The starting design is an antibody Fv that sits across the strands of an ASCH domain-containing protein, with VH CDR3 and the VL loops reaching onto a neighboring loop. All structures and changes in binding here come from computation, not measurement.

Target: MSTLHLTLKKQWFDMILSGVKTEEYRDIKPYYNLRLIGKEYDSVIFRNGYARDAPRLTIELKSIRFGTGKPEWGAEANKKYFVLYLGKIINTKNIDK

Starting Fv: VH: QVQLQESGAEVMKPGASVKISCKATGYSITLSFMEWMKQRPGGGLEYIGEILPDPDGTYYNEKFKGKATFTADTSSNTAYMQLSSLTSEDSAVYYCARFKDFYRYWGQGTTLTVSS VL: DIELTQSPATLSVTPGDSVSLSCRASQSIMFLLHWYQQKSHEPPRLLIKYGKMLQSGIPSRFSGSGSGTDFTLSINSVETEDFGMYFCGQAYSNPYTFGGGTKLEIK

Here is the predicted structure of the unmutated complex.
């Protein structure tokens, strides 16, 4: 079982943590093509920042598809992305700030 | 290991409705899209649509709106497709498929025959 | 909707021949095309994903190439077990679509 590791800005991290935001978006670029296509991930760890003790949440990853995103969740209108469909939060760490 | 078991072949009269089941084992159906495809004898594949259970988000190919209805029962890990107002044009093999991460795993298919 | 046009519709060959099957998309789908083999009364079997990735258990005589709009499935030295239908399918956007198929048959 593989876990995808991604970093988020605080705004989007907090929205996923609260359950409001149920999708995350990544640009269709070689870096993400290599990491996302042909891989099978069951979950994602999102980090808010690069510190060793940065806030983290682990969440179910239901599917990765190409699609458009929701502007209220950080997507540009009519832009195609890797869309990560998220499930339930599995675990959290260092979020009590 | 993932397995999709569809319900058995059906013979139906025109005007009836039928409900085809797709039982998943090896994973929870709440964790990926379940898609449905139609294949008529000697023909190509047509995408009917999909459901992402819990909550039940659905997408229907416009061609099949009003014909197909998707549901899911998470307690039995089973997805369903109901076809209404059957005609001879509905005679086909129907596949369920798990769509995850840009690829599909297919069920064995359900043959539907609609005849008078 | 993204149309996938497969050609030829039928390809008649003798075992040992090498063949190429074409799939053309009506717009760019990047490399998000899969190739399937289908035998009578069976579900489709995935051969190649993402245009060129050979699936586990598929003989190395099968290969895929292309991206964007033009894709090719190649079979080097066709064997008797290879006869059947071949479909391409796109996983780029809804509604997902399939080609009409190429029948590979014995000459």
């Amino acid at each position: 079982m593989s876990t995808l590791h991604l970093t988020l800005k605080k705004q989007w991290f907090d929205m996923i943590l609260s359950g409001v935001k149920t999708e995350e978006y990544r640009d269709i670029k070689p870096y993400y093509n290599l990491r996302l296509i042909g891989k099978e991930y069951d979950s994602v760890i999102f980090r808010n920042g690069y510190a060793r003790d940065a806030p983290r949440l682990t969440i179910e990853l239901k599917s990765i598809r190409f699609g458009t995103g929701k502007p209220e969740w950080g997507a540009e209108a009519n832009k195609k992305y890797f869309v990560l469909y998220l499930g339930k939060i599995i675990n959290t760490k260092n979020i009590d700030k | 290991q993932v397995q999709l078991q569809e319900s058995g072949a059906e013979v139906m009269k025109p005007g009836a409705s039928v409900k085809i089941s797709c039982k998943a084992t090896g994973y929870s159906i709440t964790l990926s899209f379940m898609e449905w495809m139609k294949q008529r004898p000697g023909g190509g594949l047509e995408y009917i649509g999909e459901i992402l259970p819990d909550p039940d988000g659905t997408y229907y190919n416009e061609k099949f709106k009003g014909k197909a209805t998707f549901t899911a029962d998470t307690s039995s890990n089973t997805a369903y497709m109901q076809l209404s107002s059957l005609t001879s044009e509905d005679s086909a093999v129907y596949y369920c498929a798990r769509f995850k991460d840009f690829y599909r795993y297919w069920g064995q298919g359900t043959t539907l025959t609609v005849s008078s | 909707d993204i149309e996938l046009t497969q050609s030829p519709a039928t390809l008649s060959v003798t075992p040992g021949d090498s063949v190429s099957l074409s799939c053309r998309a009506s717009q760019s789908i990047m490399f998000l095309l899969h190739w399937y083999q289908q035998k009578s009364h069976e579900p489709p079997r995935l051969l190649i994903k993402y245009g060129k990735m050979l699936q586990s258990g598929i003989p190395s005589r099968f290969s895929g190439s292309g991206s964007g709009t033009d894709f090719t499935l190649s079979i080097n030295s066709v064997e008797t077990e290879d006869f059947g239908m071949y479909f391409c399918g796109q996983a780029y956007s809804n509604p997902y679509t399939f080609g009409g198929g190429t029948k590979l048959e014995i000459k």

Numbering is sequential along each chain. Binder residues carry VH or VL, and unlabeled ones belong to the target. R65 forms salt bridges with VH E35 and E50, VH F33 lies against S63, R65 and Y85, and several VH backbone groups hydrogen-bond to K62. VL covers the hydrophobic I37 and F66.

The first design, VH D101N with VL L32A, is predicted to strengthen binding and becomes the current lead. In CDR3, VH N101 gives up the aspartate's hydrogen bond to the I64 backbone, while VH K100 gains a salt bridge with D42. The smaller VL A32 still reaches F66. Removing a negative charge near the acidic E40 and D42 may help, though neither mutation is tested alone.

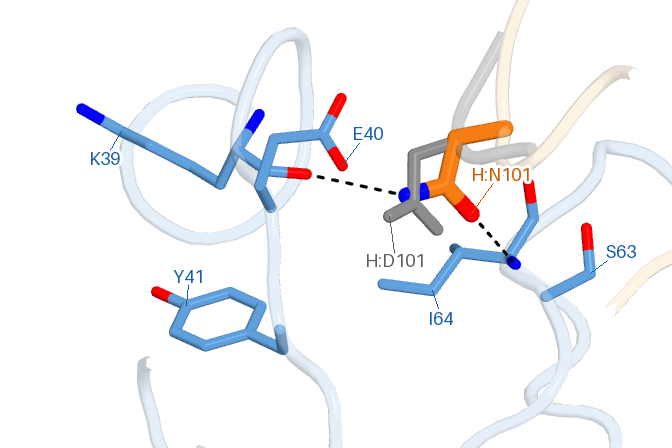
VH D101N near K39, E40 and I64, with the old side chain gray, the new one orange and the target blue. Here and below, any dashes link polar atoms that lie close in one sampled model; the description keeps to bonds found in a majority of the models.

VH L31Y/K100L with VL M53N is predicted to bind more weakly. VH Y31 gains contact with E60, but leucine cannot replace VH K100's salt bridge to D42 or its hydrogen bond to the L61 backbone. VL N53 also lets go of G38, so either loss could matter.

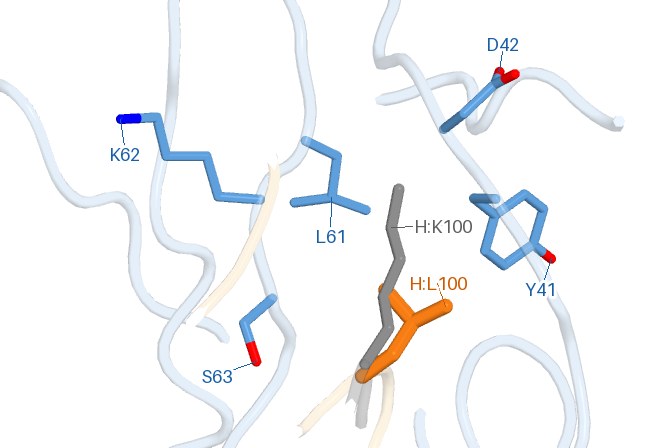
VH K100L with D42, L61 and K62.

VH T30V/P53D with VL Y92L underperforms in silico. VL L92 keeps F66 but loses both the packing and the backbone hydrogen bond at K80. VH position 30 loses its bond to K62, and VH D54 trades its K88 salt bridge for a spot near E23, where like charges probably repel.

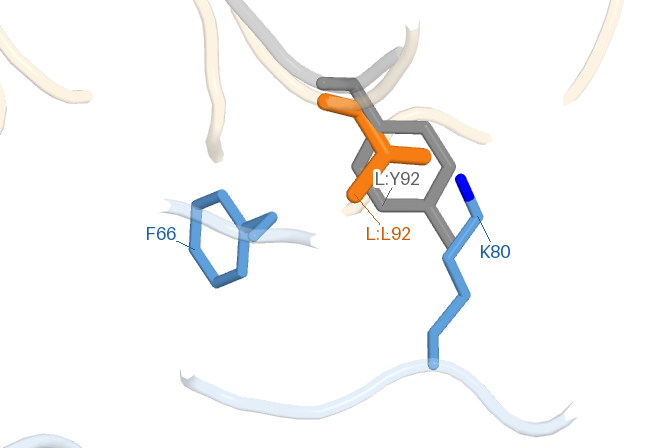
VL Y92L beside F66 and K80.

VH F33Y/D54Y is expected to hurt badly. VH Y33 stays on S63 and R65, but both it and VH L52 lose Y85. VH Y54 rests against K88 without the salt bridge. The extra hydroxyl at VH 33 may fit poorly in this patch, although the second tyrosine could share the blame.

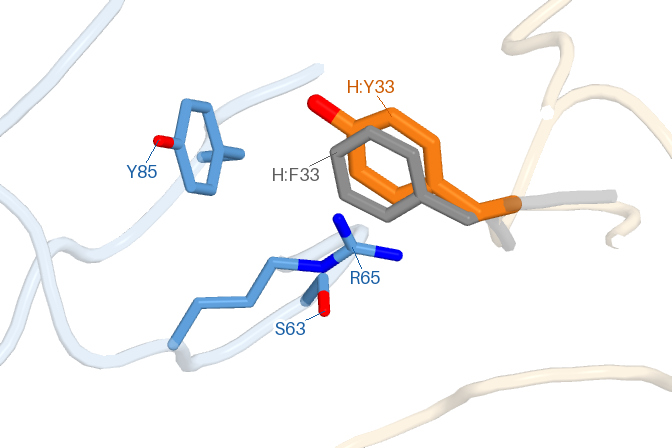
VH F33Y with S63, R65 and Y85.

VH L31S/F102H with VL Y92F is superior by the score and takes over as the current lead. VH H102 leaves I37 and G38 for I64, where its polar ring can hydrogen-bond to the backbone. VH S31 only grazes the target, as the leucine did. VL F92 preserves the F66 and K80 contacts, suggesting that the tyrosine hydroxyl is unnecessary.

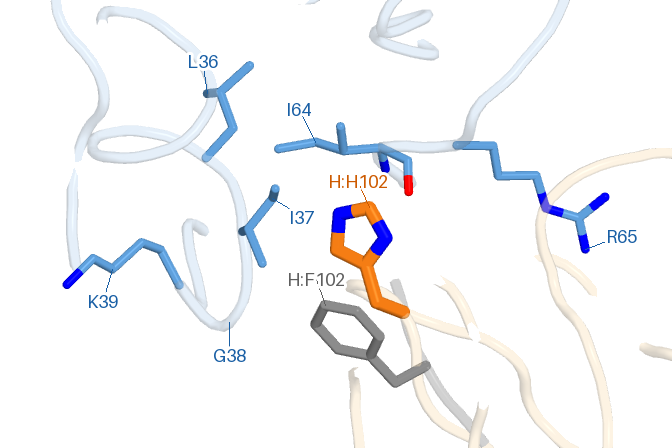
VH F102H among I37, G38 and I64.

VH D54A/P55T with VL S93D is predicted to weaken binding. VL D93 gains a salt bridge with K80, but VH CDR2 loses the one with K88, its backbone bonds to K62 from positions 53 and 54, and VH L52's contact with Y85. VH 55 has no lasting contact either way, so replacing the proline may act through loop shape.

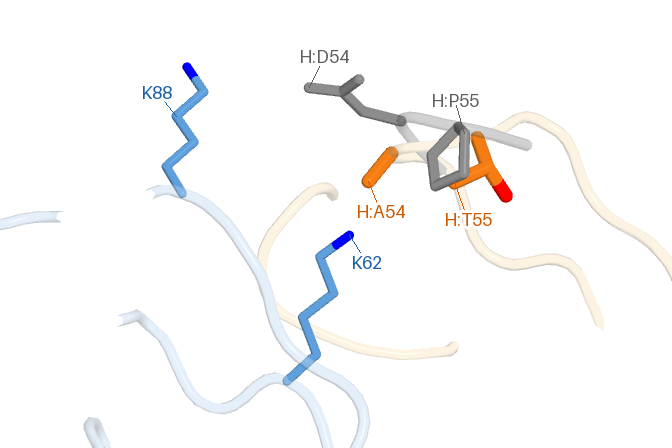
VH D54A/P55T near K62 and K88.

VH L52F/Y103L with VL F92Y is inferior by the score. The bulkier VH F52 keeps K62 but misses Y85, and VH K100 loses a bond to the K62 backbone. VH L103 and VL Y92 retain their predecessors' contacts, so the visible losses lie around K62 and Y85.

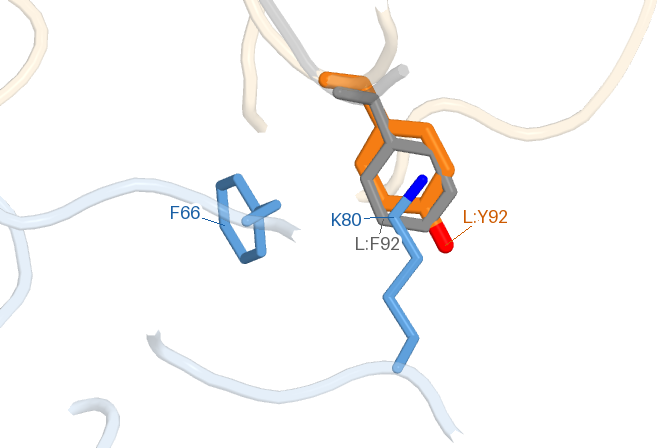
VL F92Y beside F66 and K80.

VH D54A with VL M30L/N94L leaves predicted binding about the same, and the current lead stays. VH A54 loses the K88 salt bridge but this time keeps its backbone bond to K62. VL L30 covers I28 as the methionine did, and VL L94 makes no stable contact. The K88 bridge looks dispensable, and even VH L52's contact with Y85 lapses here without a net cost.

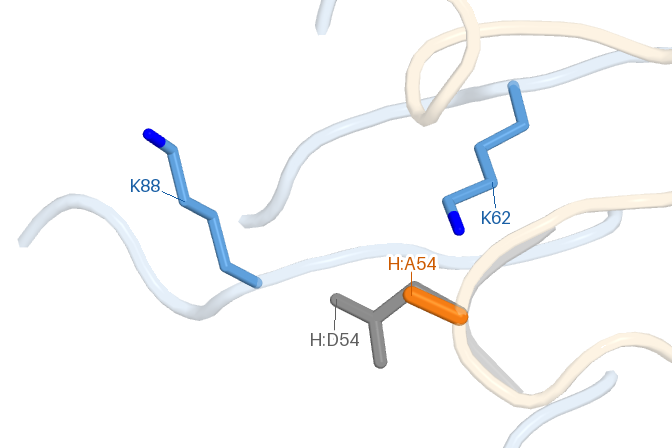
VH D54A near K62 and K88.

VH F99S with VL F31Y/A91I outperforms in silico, giving a new current lead. VH S99 hydrogen-bonds to R65 where the phenylalanine only leaned on it, and VH N101 shifts to bond with S63 and I64. VL I91 reaches F66, which alanine hardly did. These gains apparently outweigh VL Y31's loss of contact with N33, I37 and F66.

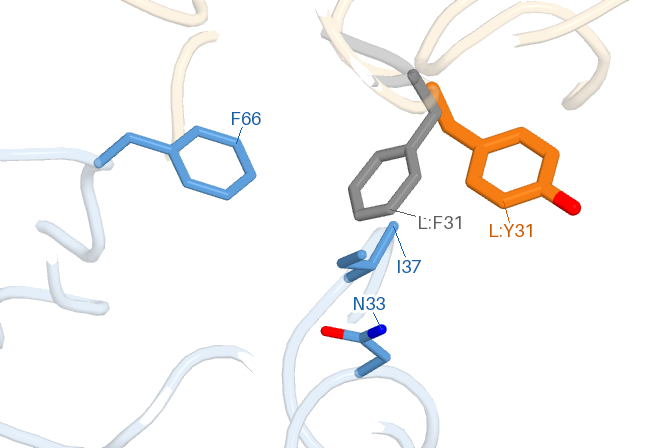
VL F31Y with N33, I37 and F66.

VH S99F with VL Y31F/S93D is expected to hurt. VL F31 recovers broad packing and VL D93 pairs with K80, but the VH S99 bond to R65 disappears, as do VH N101's bonds to S63 and I64. Those polar contacts may be worth more than the extra packing, or the aspartate may carry its own cost.

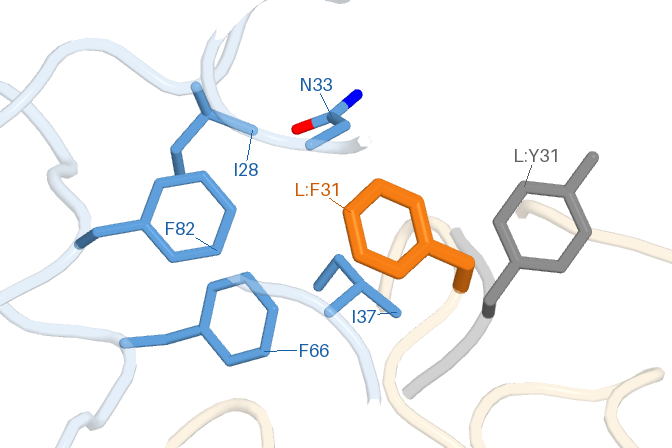
VL Y31F among I28, N33, I37 and F66.

VH F33Y with VL M53Y is predicted to bind much more weakly. VH Y33 again loses Y85, VL Y53 keeps I37 but loses G38, and VH N101 releases S63 and I64. Two large drops with different partner mutations make VH F33Y the likely culprit.

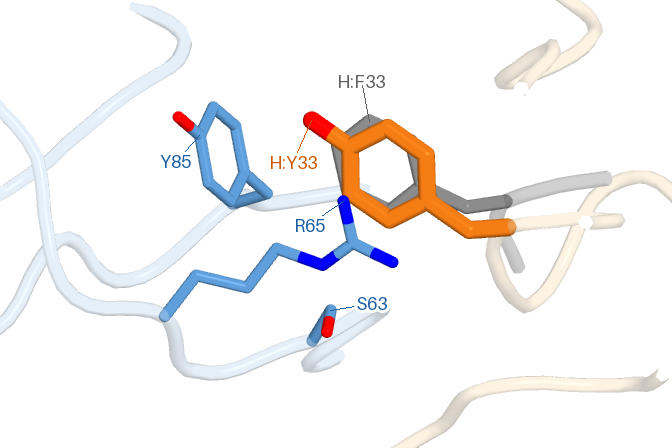
VH F33Y against S63, R65 and Y85.

VH S32N with VL F92R is far inferior by the score. VH N32 adds a hydrogen bond to the K62 backbone, but VL R92 holds only F66 and loses K80 entirely. Putting a positive charge where a ring lay against a lysine is a plausible cause.

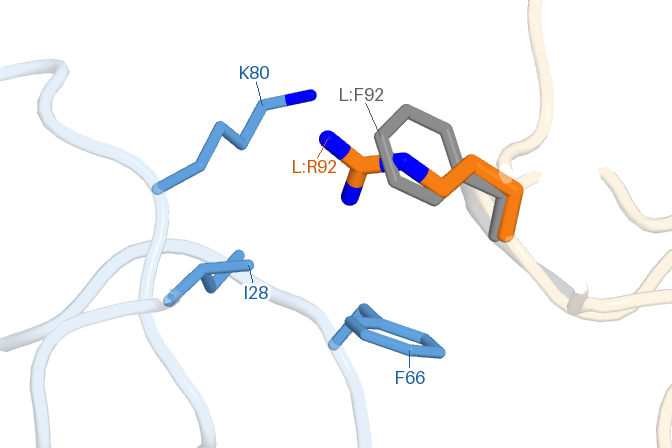
VL F92R near F66 and K80.

VH N101Y/H102G is predicted to bind more tightly and becomes the current lead. VH Y101 leaves S63 and I64 to lie against E40 and D42, hydrogen-bonding to the latter, and VH Y103 adds a bond to E40. Tyrosine suits this acidic loop because it offers a broad surface and an uncharged donor. VH G102 gives up contact with R65, but may let CDR3 adopt the new shape.

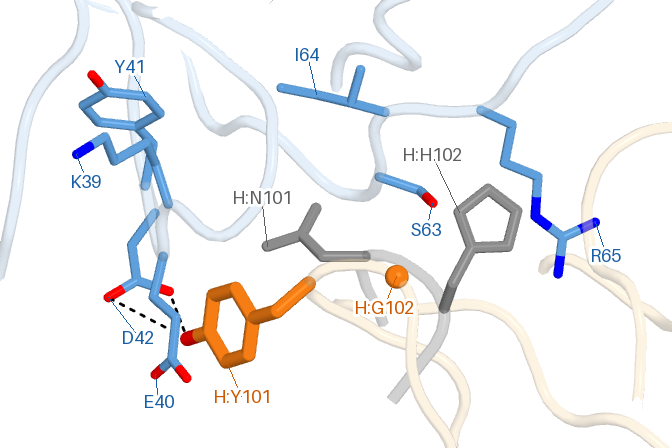
VH N101Y/H102G with E40, D42, I64 and R65.

VH L52I with VL Y96F underperforms in silico. The beta-branched VH I52 keeps K62 but loses Y85. VL F96 still touches R65, yet lacks the hydroxyl that hydrogen-bonded to it. Either small loss could contribute.

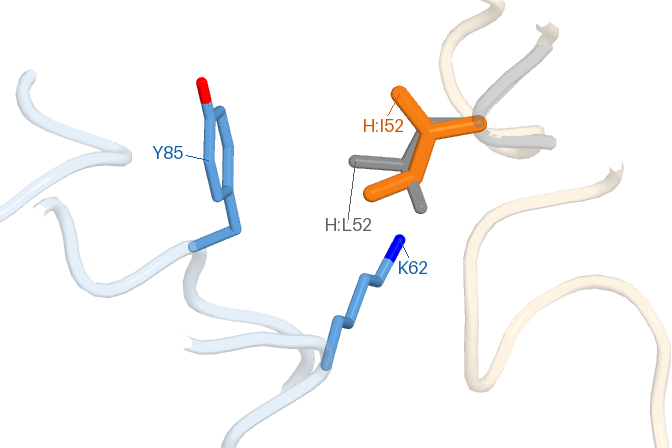
VH L52I beside K62 and Y85.

VH E50W with VL K49R/S93D is predicted to weaken binding. VL R49, in the framework, gains a salt bridge with E40 and a bond to the G38 backbone, and VL D93 again pairs with K80. However, VH W50 forfeits a salt bridge to the central R65, and VH K100 loses D42. New charge pairs at the edge apparently cannot compensate.

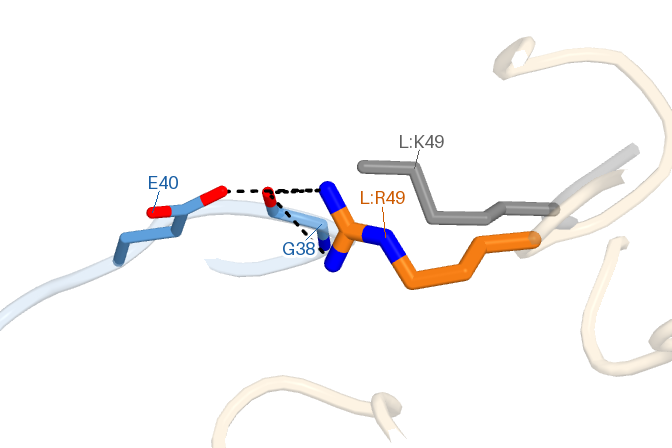
VL K49R with G38 and E40.

VH L52I/Y101D with VL F92V is expected to hurt. VH I52 keeps both K62 and Y85 this time, so the contacts point elsewhere. VH D101 turns back to S63 and I64, and VH positions 100, 101 and 103 all lose their hold on E40 or D42, consistent with charge repulsion. VL V92 also loses K80.

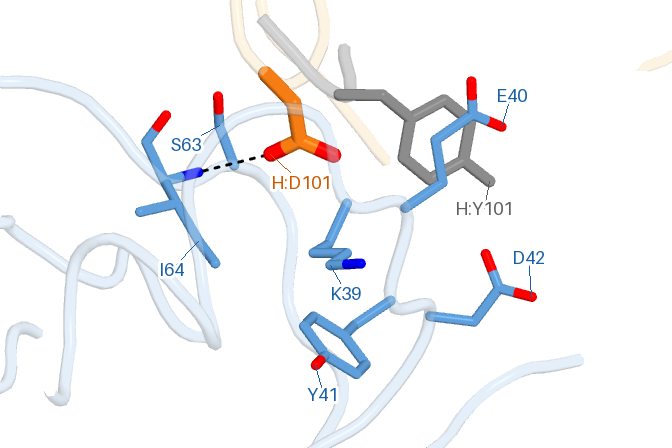
VH Y101D with E40, D42, S63 and I64.

The best design overall is therefore the one that introduces VH N101Y/H102G. Relative to the start it carries VH L31S/F99S/D101Y/F102G and VL F31Y/L32A/A91I/Y92F, and it is predicted to bind far more tightly, with a confidently modelled interface.

Final Fv: VH: QVQLQESGAEVMKPGASVKISCKATGYSITSSFMEWMKQRPGGGLEYIGEILPDPDGTYYNEKFKGKATFTADTSSNTAYMQLSSLTSEDSAVYYCARSKYGYRYWGQGTTLTVSS VL: DIELTQSPATLSVTPGDSVSLSCRASQSIMYALHWYQQKSHEPPRLLIKYGKMLQSGIPSRFSGSGSGTDFTLSINSVETEDFGMYFCGQIFSNPYTFGGGTKLEIK

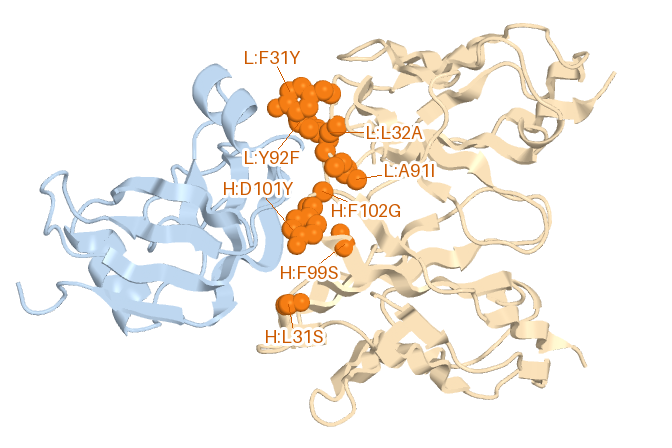
The final complex, with the target pale blue, the binder pale orange and the side chains that differ from the start as orange spheres.

For this target, the predictions favor surrounding R65 with acids at VH 35 and 50 and hydroxyls at VH 99 and VL 96. The strand surface beside it wants phenylalanine at VH 33 and leucine at VH 52, with VH backbone bonds to K62. The acidic E40 and D42 suit lysine at VH 100 and tyrosines at VH 101 and 103, followed in the first case by a flexible glycine at VH 102. On the VL side, the best model has phenylalanine at 92 spanning F66 and K80, alanine at 32 against F66, and Y31, Y50 and M53 covering I37 or G38.

The clearest things to avoid are tyrosine at VH 33 and arginine or an aliphatic side chain at VL 92, followed by an acid at VH 101. Peripheral salt bridges look like poor bargains, since the best design does without the one to K88 and every design with VL S93D underperforms in silico despite pairing with K80. Because the mutations come in groups, these preferences are inferences, firmest where the same pattern recurs.